A tyrosine on a helix, with a second tyrosine and a pair of arginines for company, marks the site addressed here on an LLH-family phage holin from Brevibacillus. The binder is a nanobody, numbered sequentially along its chain rather than by an antibody convention. All structures and outcomes are computed rather than measured, and real binding may differ.

The target sequence is: MVTFLKGKIKKEHALRAVQYAEQAFVHLKGSEKYNEAVKYFVASMTRNKIKVTDEEVKALIESTHREWKDELNKQIK

The starting nanobody is: EVQLVESGGGLVQTGDSLRLSCAASGSISDLPFMAWFRQAPGKQRELVARVFDDGTIEYADFAKVRFTISRDTAKQTVYLQMSSLRPEDTAVYYCAVFSNGRLYWGQGTQVTVSS

This is the structural model for those sequences.
């Protein structure tokens, strides 16, 4: 129960991080946008007192970015 | 939909202070943060500061000492108190609100700091 809820919170904040980075920094290269999303996400986890590993952060941001890009492409079509 | 109105910019001298204001209105839900960004001529837009819904504040390195962000939740208004202004602070300052997954931008307010 708690693990499932924290996983949902992590995914929600990862989506916020990607959305923020993509919208705030349209002019930056992809790697720079990634770094901004990571900074936002890590700060969010710290504020919510949720511990994450570097590997977990990378996996969540990368998978969330792919899902966000896929969803955006569907809306454009 | 969210509308943002910035004010408080202007022409000042090195060492002066300015206070920027940004009032948000419209349909606001799920508002993780309000923020200030700036864009100097020929440069990329950069974060100055943001204040989250739990009161947590994040500053860019250049802003940590001289600038203070604050928020009046009842008025849905965010402020930027800028002190000890320098010519390199010359930029258009933009208010931003992150609401329901979308980042909204104000029109920008010009801050010009003469030497």
């Amino acid at each position: 129960m708690v693990t499932f809820l924290k996983g949902k919170i992590k995914k929600e904040h990862a989506l916020r991080a990607v959305q923020y980075a993509e919208q705030a920094f349209v002019h930056l290269k992809g790697s720079e946008k990634y770094n901004e999303a990571v900074k936002y996400f890590v700060a969010s986890m710290t504020r919510n007192k949720i511990k994450v590993t570097d590997e977990e952060v990378k996996a969540l941001i990368e998978s969330t970015h792919r899902e966000w890009k896929d969803e955006l492409n569907k809306q454009i079509k | 939909e969210v509308q943002l109105v910035e004010s408080g910019g202007g022409l000042v001298q090195t060492g002066d202070s300015l206070r920027l204001s940004c009032a948000a209105s419209g349909s606001i839900s799920d508002l993780p943060f309000m923020a200030w960004f700036r864009q100097a001529p020929g440069k990329q837009r950069e974060l100055v500061a943001r204040v989250f819904d739990d009161g947590t504040i994040e500053y860019a390195d250049f802003a940590k000492v001289r600038f203070t962000i604050s928020r009046d939740t009842a008025k849905q208004t965010v402020y930027l108190q800028m002190s000890s202004l320098r010519p390199e602070d010359t930029a258009v300052y933009y208010c931003a609100v992150f609401s329901n997954g979308r980042l909204y931008w104000g029109q920008g307010t010009q801050v010009t700091v003469s030497s």

At the outset, that tyrosine, the target's Tyr20, is surrounded by the binder's Phe33, Phe37, Arg50 and Phe98. The target's Arg16 and Arg47 form salt bridges with the binder's Asp30 and Glu58, respectively, while the CDR3 loop and nearby framework lie along the target's Gln23 and Ala24.

The first round changes Leu103 to Ile in the binder's CDR3. The leucine rests against the target's Gln23 and Ala24 and makes a backbone hydrogen bond to Gln23. The predicted effect is negative. The variant cannot be placed reliably on the target, so contacts offer no explanation, and the starting design stands.

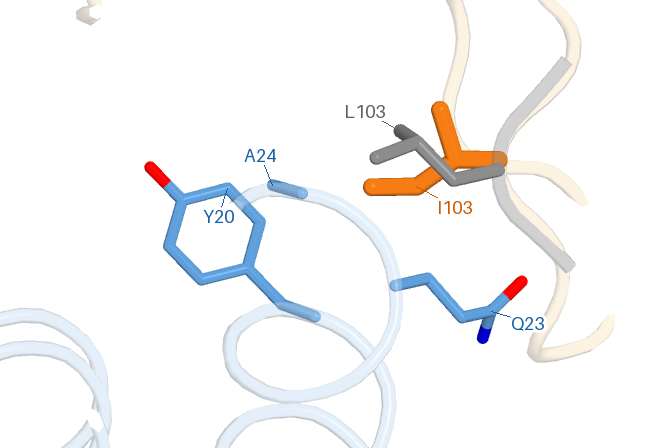
Leu103 to Ile, with the old side chain in gray, the new one in orange and the target's Tyr20, Gln23 and Ala24 in blue. Each close-up shows one of several predicted models, with close polar atoms joined by dashes; the description keeps to bonds found in a majority of the models.

The second round combines Phe33 to Leu, Phe52 to Trp and Leu103 to His. On the target, Phe33 of CDR1 touches Tyr20 and Tyr40, Phe52 of CDR2 touches Tyr40 and Arg47, and Leu103 meets Gln23 and Ala24. The combination is disfavored by the calculation and dropped. Its position on the target is uncertain, and no single change can be blamed.

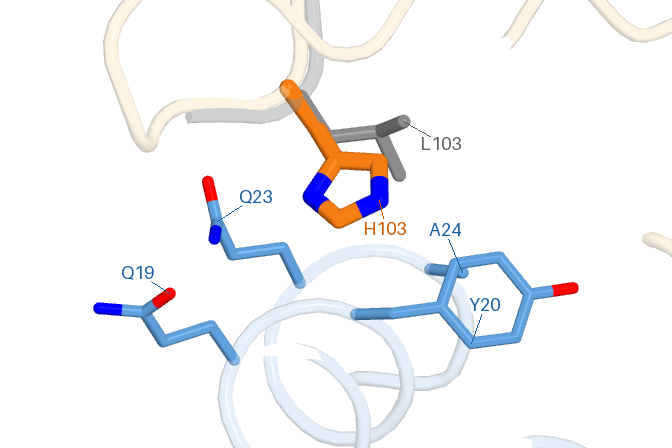
Leu103 to His, overlaid on the earlier pose near the target's Tyr20, Gln23 and Ala24.

Round three changes Pro32 to Tyr in CDR1, where the proline lies against the target's Arg16. The variant is predicted to bind more weakly, so proline stays. No dependable arrangement of the complex emerges to show why.

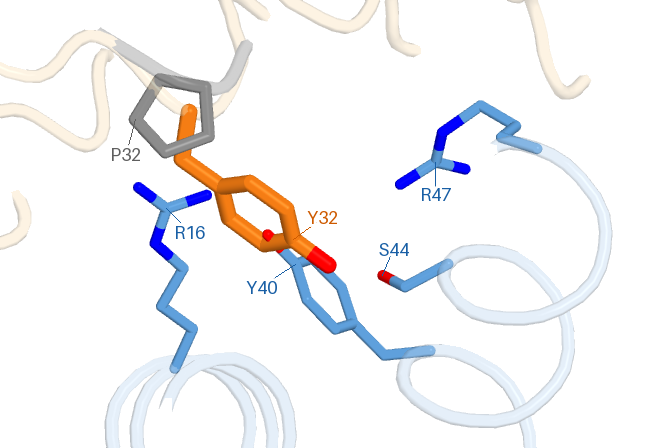
Pro32 to Tyr, overlaid on the earlier pose near the target's Arg16, Tyr40 and Arg47.

In round four, Thr56 to Gly removes a CDR2 side chain that leans on the target's Arg47. The modelled interaction is essentially unchanged, and threonine is retained. Glycine makes no lasting contact, which suggests that the threonine's contact is worth little in this setting.

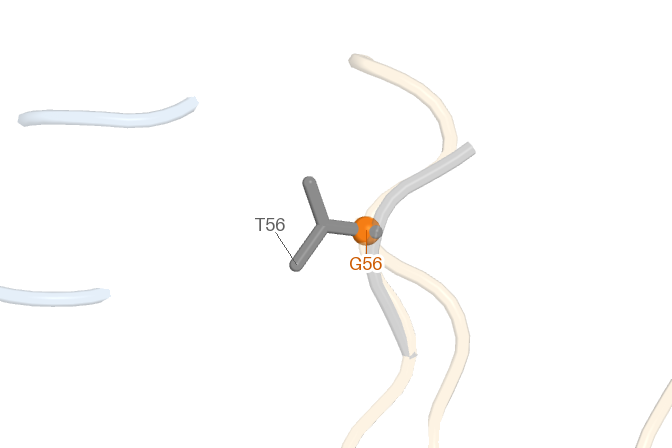
Thr56 to Gly, with the old binder overlaid on the new pose.

Round five changes the binder's Phe52 to Asp, replacing the ring that lies against the target's Tyr40 and Arg47. This is computed to be favorable and gives the best design so far. Asp52 forms a salt bridge with Arg47, while the binder's Asp30 and Glu58 lose theirs to Arg16 and Arg47. A carboxylate at position 52 probably complements the positive arginine well enough to outweigh those losses.

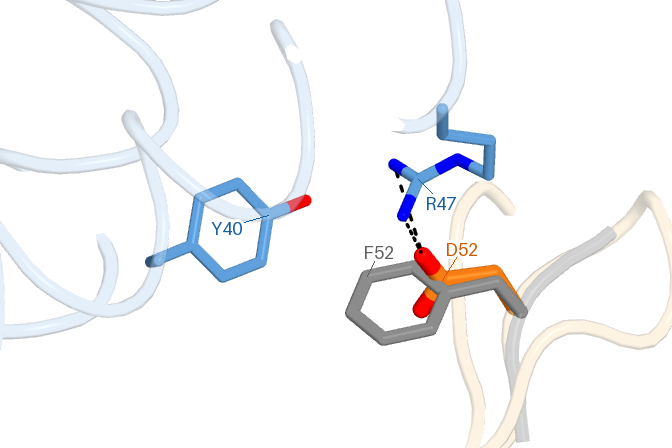
Phe52 to Asp, with the target's Tyr40 and Arg47.

With Asp52 in place, round six changes Leu103 to Ile, at the binder's contact with the target's Gln23 and Ala24. The modelled interaction gets weaker, and leucine remains. Isoleucine preserves those contacts and the backbone hydrogen bond, and even reaches the target's Tyr20, so the contacts do not account for the decline.

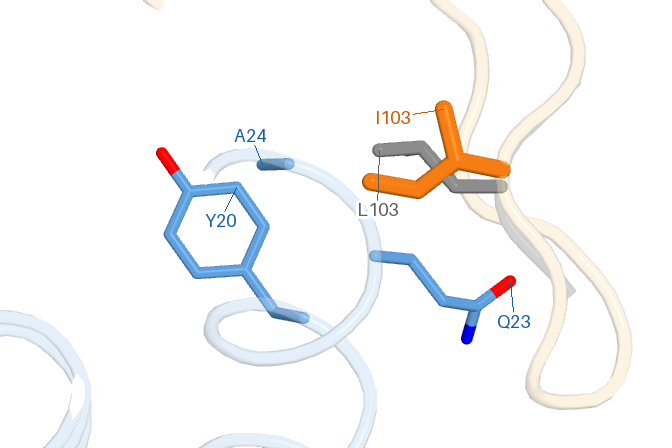
Leu103 to Ile, with the target's Tyr20, Gln23 and Ala24.

Round seven changes the same Leu103 to Tyr, again beside the target's Gln23 and Ala24. The predicted effect is strongly negative, and the change is discarded. The binder has no well-defined placement, perhaps because a large, rigid ring fits poorly where the backbone runs close to the target helix.

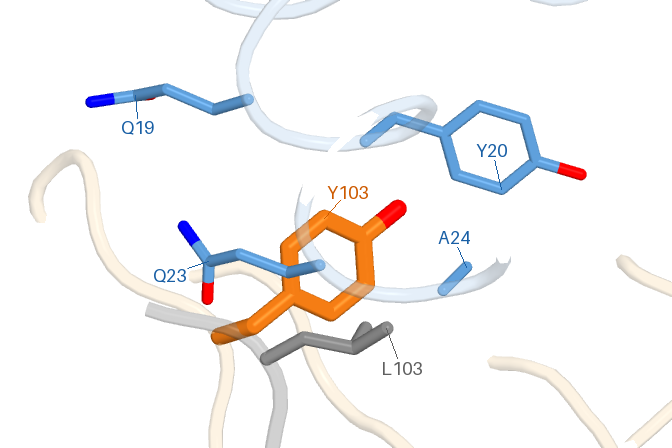
Leu103 to Tyr, with the target's Gln19, Tyr20, Gln23 and Ala24.

In round eight the change is Phe33 to Leu, at a binder position touching the target's Tyr20 and Tyr40. The calculation disfavors it, so phenylalanine is kept. Leucine still reaches both tyrosines, but the binder's Pro32 parts from the target's Arg16, and its Phe37 from Tyr20. The broad aromatic ring may seat the neighboring residues better than a smaller aliphatic group can.

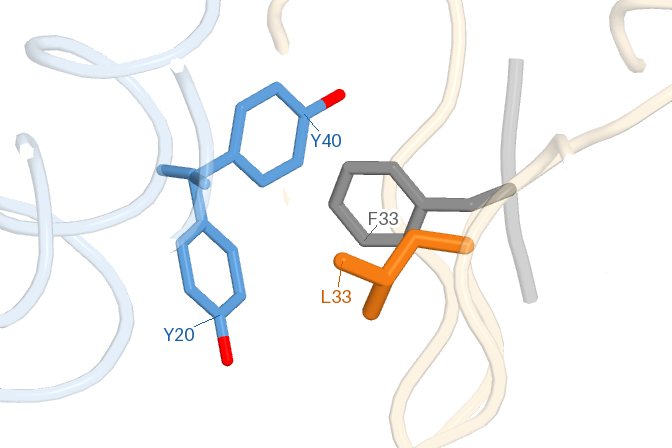
Phe33 to Leu, with the target's Tyr20 and Tyr40.

Round nine brings together Arg50 to Leu, Thr56 to Asn and Arg102 to Ser. Arg50 of CDR2 hydrogen-bonds to the target's Tyr20 and lies against its Tyr40, Thr56 touches its Arg47, and Arg102 of CDR3 only grazes its Gln23. The variant is predicted to bind far more weakly and is set aside. No convincing complex is found. Leucine cannot supply the hydrogen bond to Tyr20, a plausible cause that this round does not isolate.

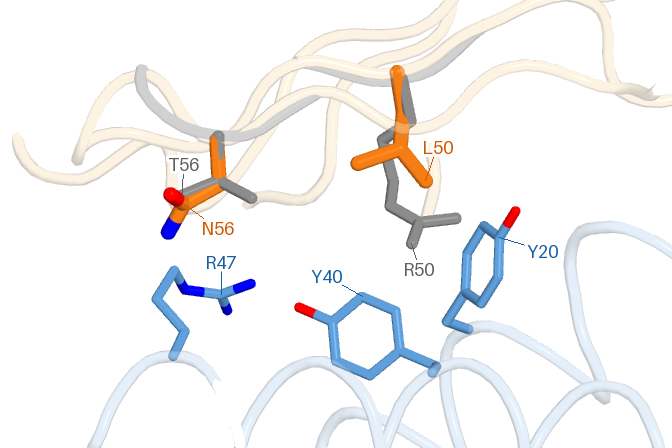
Arg50 to Leu and Thr56 to Asn, overlaid on the earlier pose near the target's Tyr20, Tyr40 and Arg47.

Round ten changes Thr56 to Pro, Phe98 to Asn and Leu103 to Ser. On the target, the threonine meets Arg47, the CDR3 phenylalanine meets Arg16 and Gln19, and the leucine meets Gln23 and Ala24. The set is computed to be highly unfavorable and is not adopted. The binder's orientation becomes unclear; lost hydrophobic surface in CDR3 or a proline constraining CDR2 could each contribute.

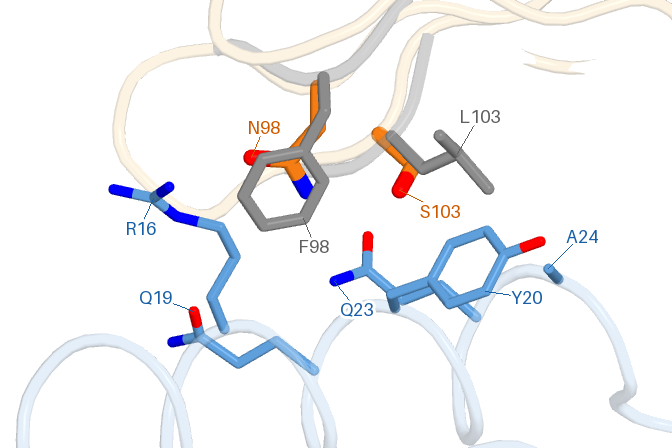
Phe98 to Asn and Leu103 to Ser, overlaid on the earlier pose near the target's Arg16, Gln19, Gln23 and Ala24.

In round eleven, Asp52 to Gly alters the binder residue paired with the target's Arg47. The modelled interaction weakens, and aspartate stays. Glycine has no stable partner, and the binder's Pro32, Phe37 and Arg50 lose contact with the target's Arg16, Tyr20 and Tyr40, respectively, although its Phe98 now reaches Tyr40. This suggests that the aspartate contributes something of its own, beyond being smaller than phenylalanine.

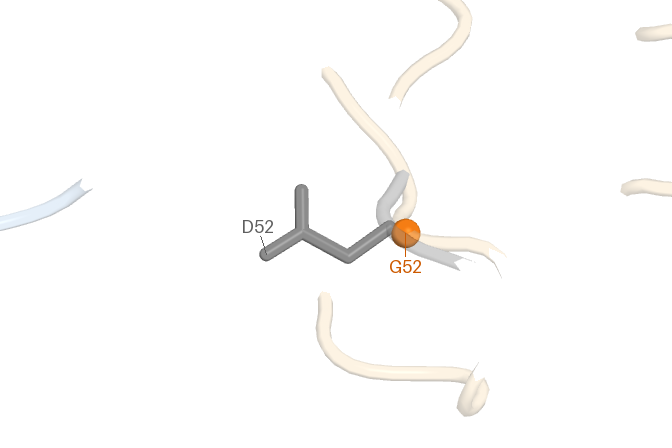
Asp52 to Gly, with the old binder overlaid on the new pose.

Round twelve changes the binder's Thr56 to Ser, trimming a side chain that rests on the target's Arg47. The predicted effect is about neutral, leaving the best design so far as it is. Serine maintains the contact, so the threonine's methyl group appears dispensable.

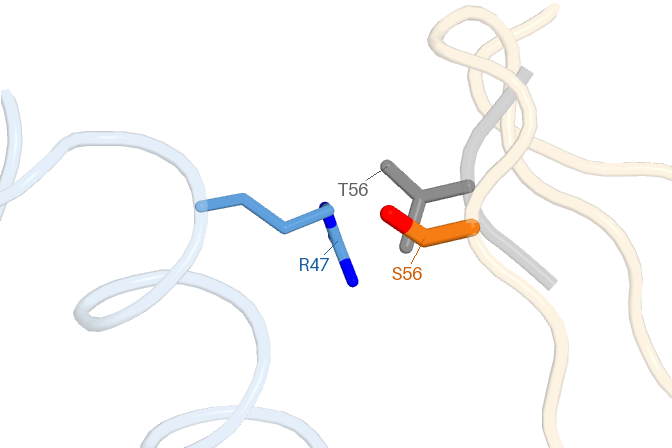
Thr56 to Ser, with the target's Arg47.

Round thirteen changes Thr56 to Gly at that same contact with Arg47, this time in a binder carrying Asp52. The change is favored by the calculation and joins the best design so far. Gly56 only brushes Arg47, while the binder's Phe33 gains a contact with the target's Arg16. Since glycine is neutral alongside Phe52, and serine is neutral here, the extra room or flexibility may help specifically when Asp52 engages the arginine.

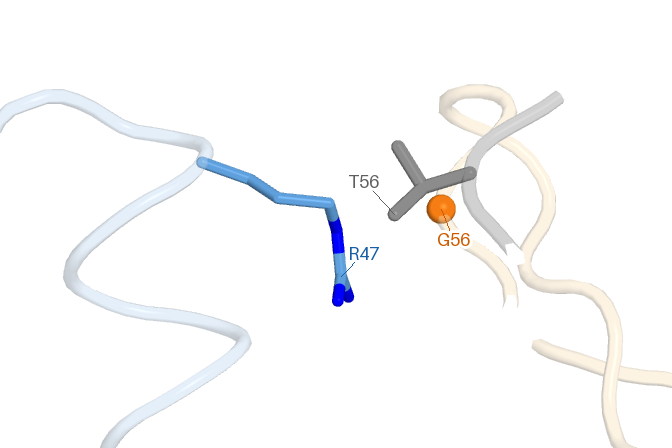
Thr56 to Gly, with the target's Arg47.

Round fourteen combines Arg50 to Val, Gly56 to Glu and Phe98 to Tyr. Arg50 lies against both target tyrosines and hydrogen-bonds to Tyr20, Gly56 skims the target's Arg47, and Phe98 touches its Arg16 and Gln19. The modelled interaction gets much weaker, and none of the changes is kept. The variant lacks a trustworthy placement. Removal of Arg50 is again a suspect, but cannot be separated from the other changes.

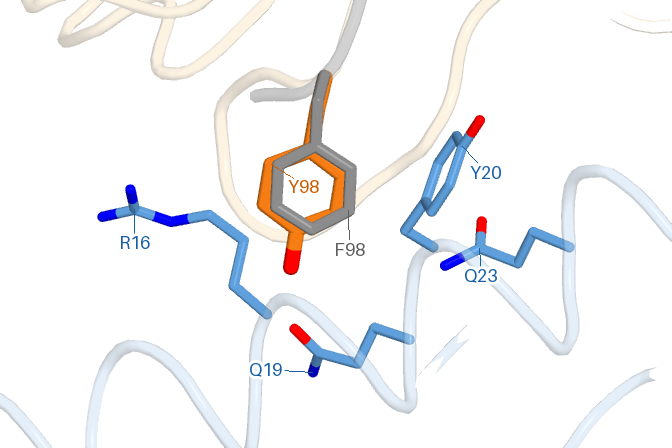
Phe98 to Tyr, overlaid on the earlier pose near the target's Arg16, Gln19, Tyr20 and Gln23.

In round fifteen, Leu103 to Phe replaces the binder side chain beside the target's Gln23 and Ala24. The calculation strongly disfavors it, and leucine is retained. Phenylalanine keeps the leucine's contacts and adds the target's Tyr20, and the binder's Asp53 gains a salt bridge to the target's Arg16. However, the binder's Phe33 and Phe98 both leave Arg16, and its Asp52 loses a hydrogen bond to the target's Tyr40. As with tyrosine, the ring may be too bulky to fit without disturbing the rest of the interface.

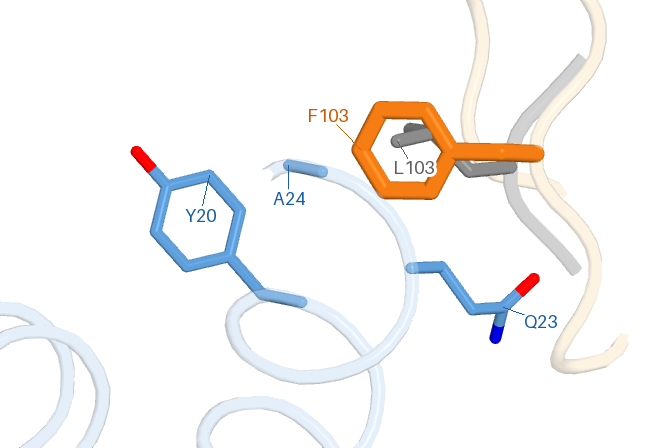
Leu103 to Phe, with the target's Tyr20, Gln23 and Ala24.

Round sixteen changes Pro32 to Tyr, Phe98 to Asp and Leu103 to Ile. On the target, the proline touches Arg16, the phenylalanine Arg16 and Gln19, and the leucine Gln23 and Ala24. The variant is predicted to bind more tightly, and all three changes are kept. Tyr32 lies against Arg16, Asp98 has no persistent contact, and Ile103 adds the target's Tyr20 to the leucine's contacts. The binder's Asp53 gains a salt bridge to Arg16, while its Phe33 leaves Arg16 and its Asp52 loses the hydrogen bond to Tyr40.

Added negative charge near an arginine-bearing surface may help, but no change can take sole credit. Tyr32 and Ile103 are each unfavorable alone in earlier designs, and the Asp53 bridge also appears with Phe103, so the contacts leave the gain partly unexplained.

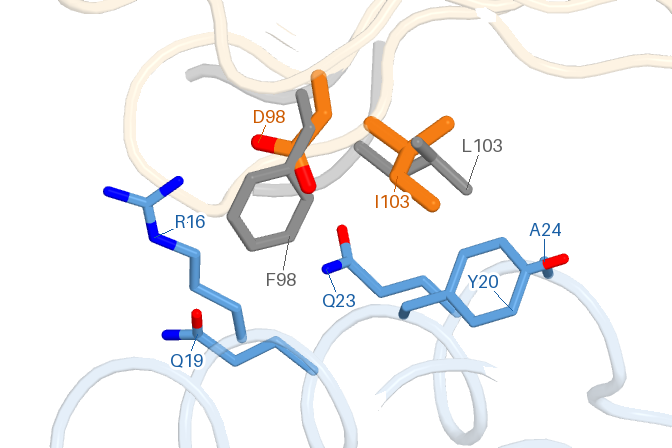
Leu103 to Ile and Phe98 to Asp, with the target's Arg16, Gln19, Tyr20, Gln23 and Ala24.

The best design overall carries Pro32 to Tyr, Phe52 to Asp, Thr56 to Gly, Phe98 to Asp and Leu103 to Ile. It is predicted to bind far more tightly than the starting nanobody, and its interface is modelled with confidence.

Its sequence is: EVQLVESGGGLVQTGDSLRLSCAASGSISDLYFMAWFRQAPGKQRELVARVDDDGGIEYADFAKVRFTISRDTAKQTVYLQMSSLRPEDTAVYYCAVDSNGRIYWGQGTQVTVSS

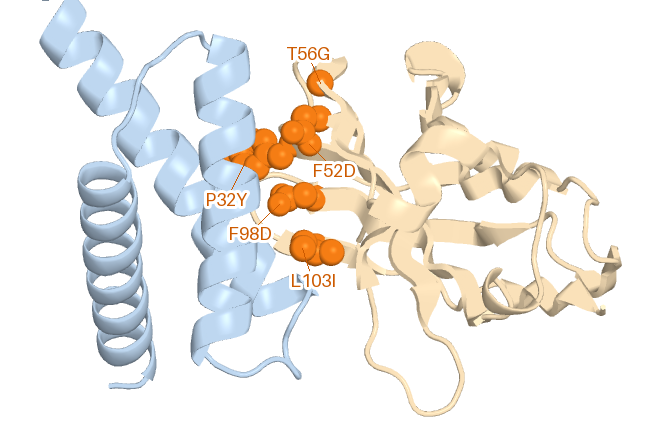
The whole final complex, with the target in pale blue, the binder in pale orange and side chains that differ from the start as orange spheres.

Against this target, the predictions favor a binder that covers the tyrosines with aromatic rings and offers acidic side chains to the arginines. The binder's Phe33, Phe37 and Arg50 surround the target's Tyr20, with Arg50 supplying a hydrogen bond despite sitting near the like-charged Arg47. In CDR2, Asp52 and Asp54 pair with the target's Arg47 and Asp53 with its Arg16, and glycine is preferred at position 56 once Asp52 is present. The binder's Gly101 and Ile103 make backbone hydrogen bonds to the target's Gln23. From the framework, Trp105 covers the target's Ala24, while Gln44 and Arg45 hydrogen-bond to its backbone at His27 and Ala24.

The predictions favor leucine or isoleucine at binder position 103 and argue against aromatic rings there, against leucine at 33 and against giving up the acid at 52. They also caution against replacing Arg50, although that evidence comes only from combined changes. Tyr32, Asp98 and Ile103 are favored as a set, and should not be expected to help one at a time.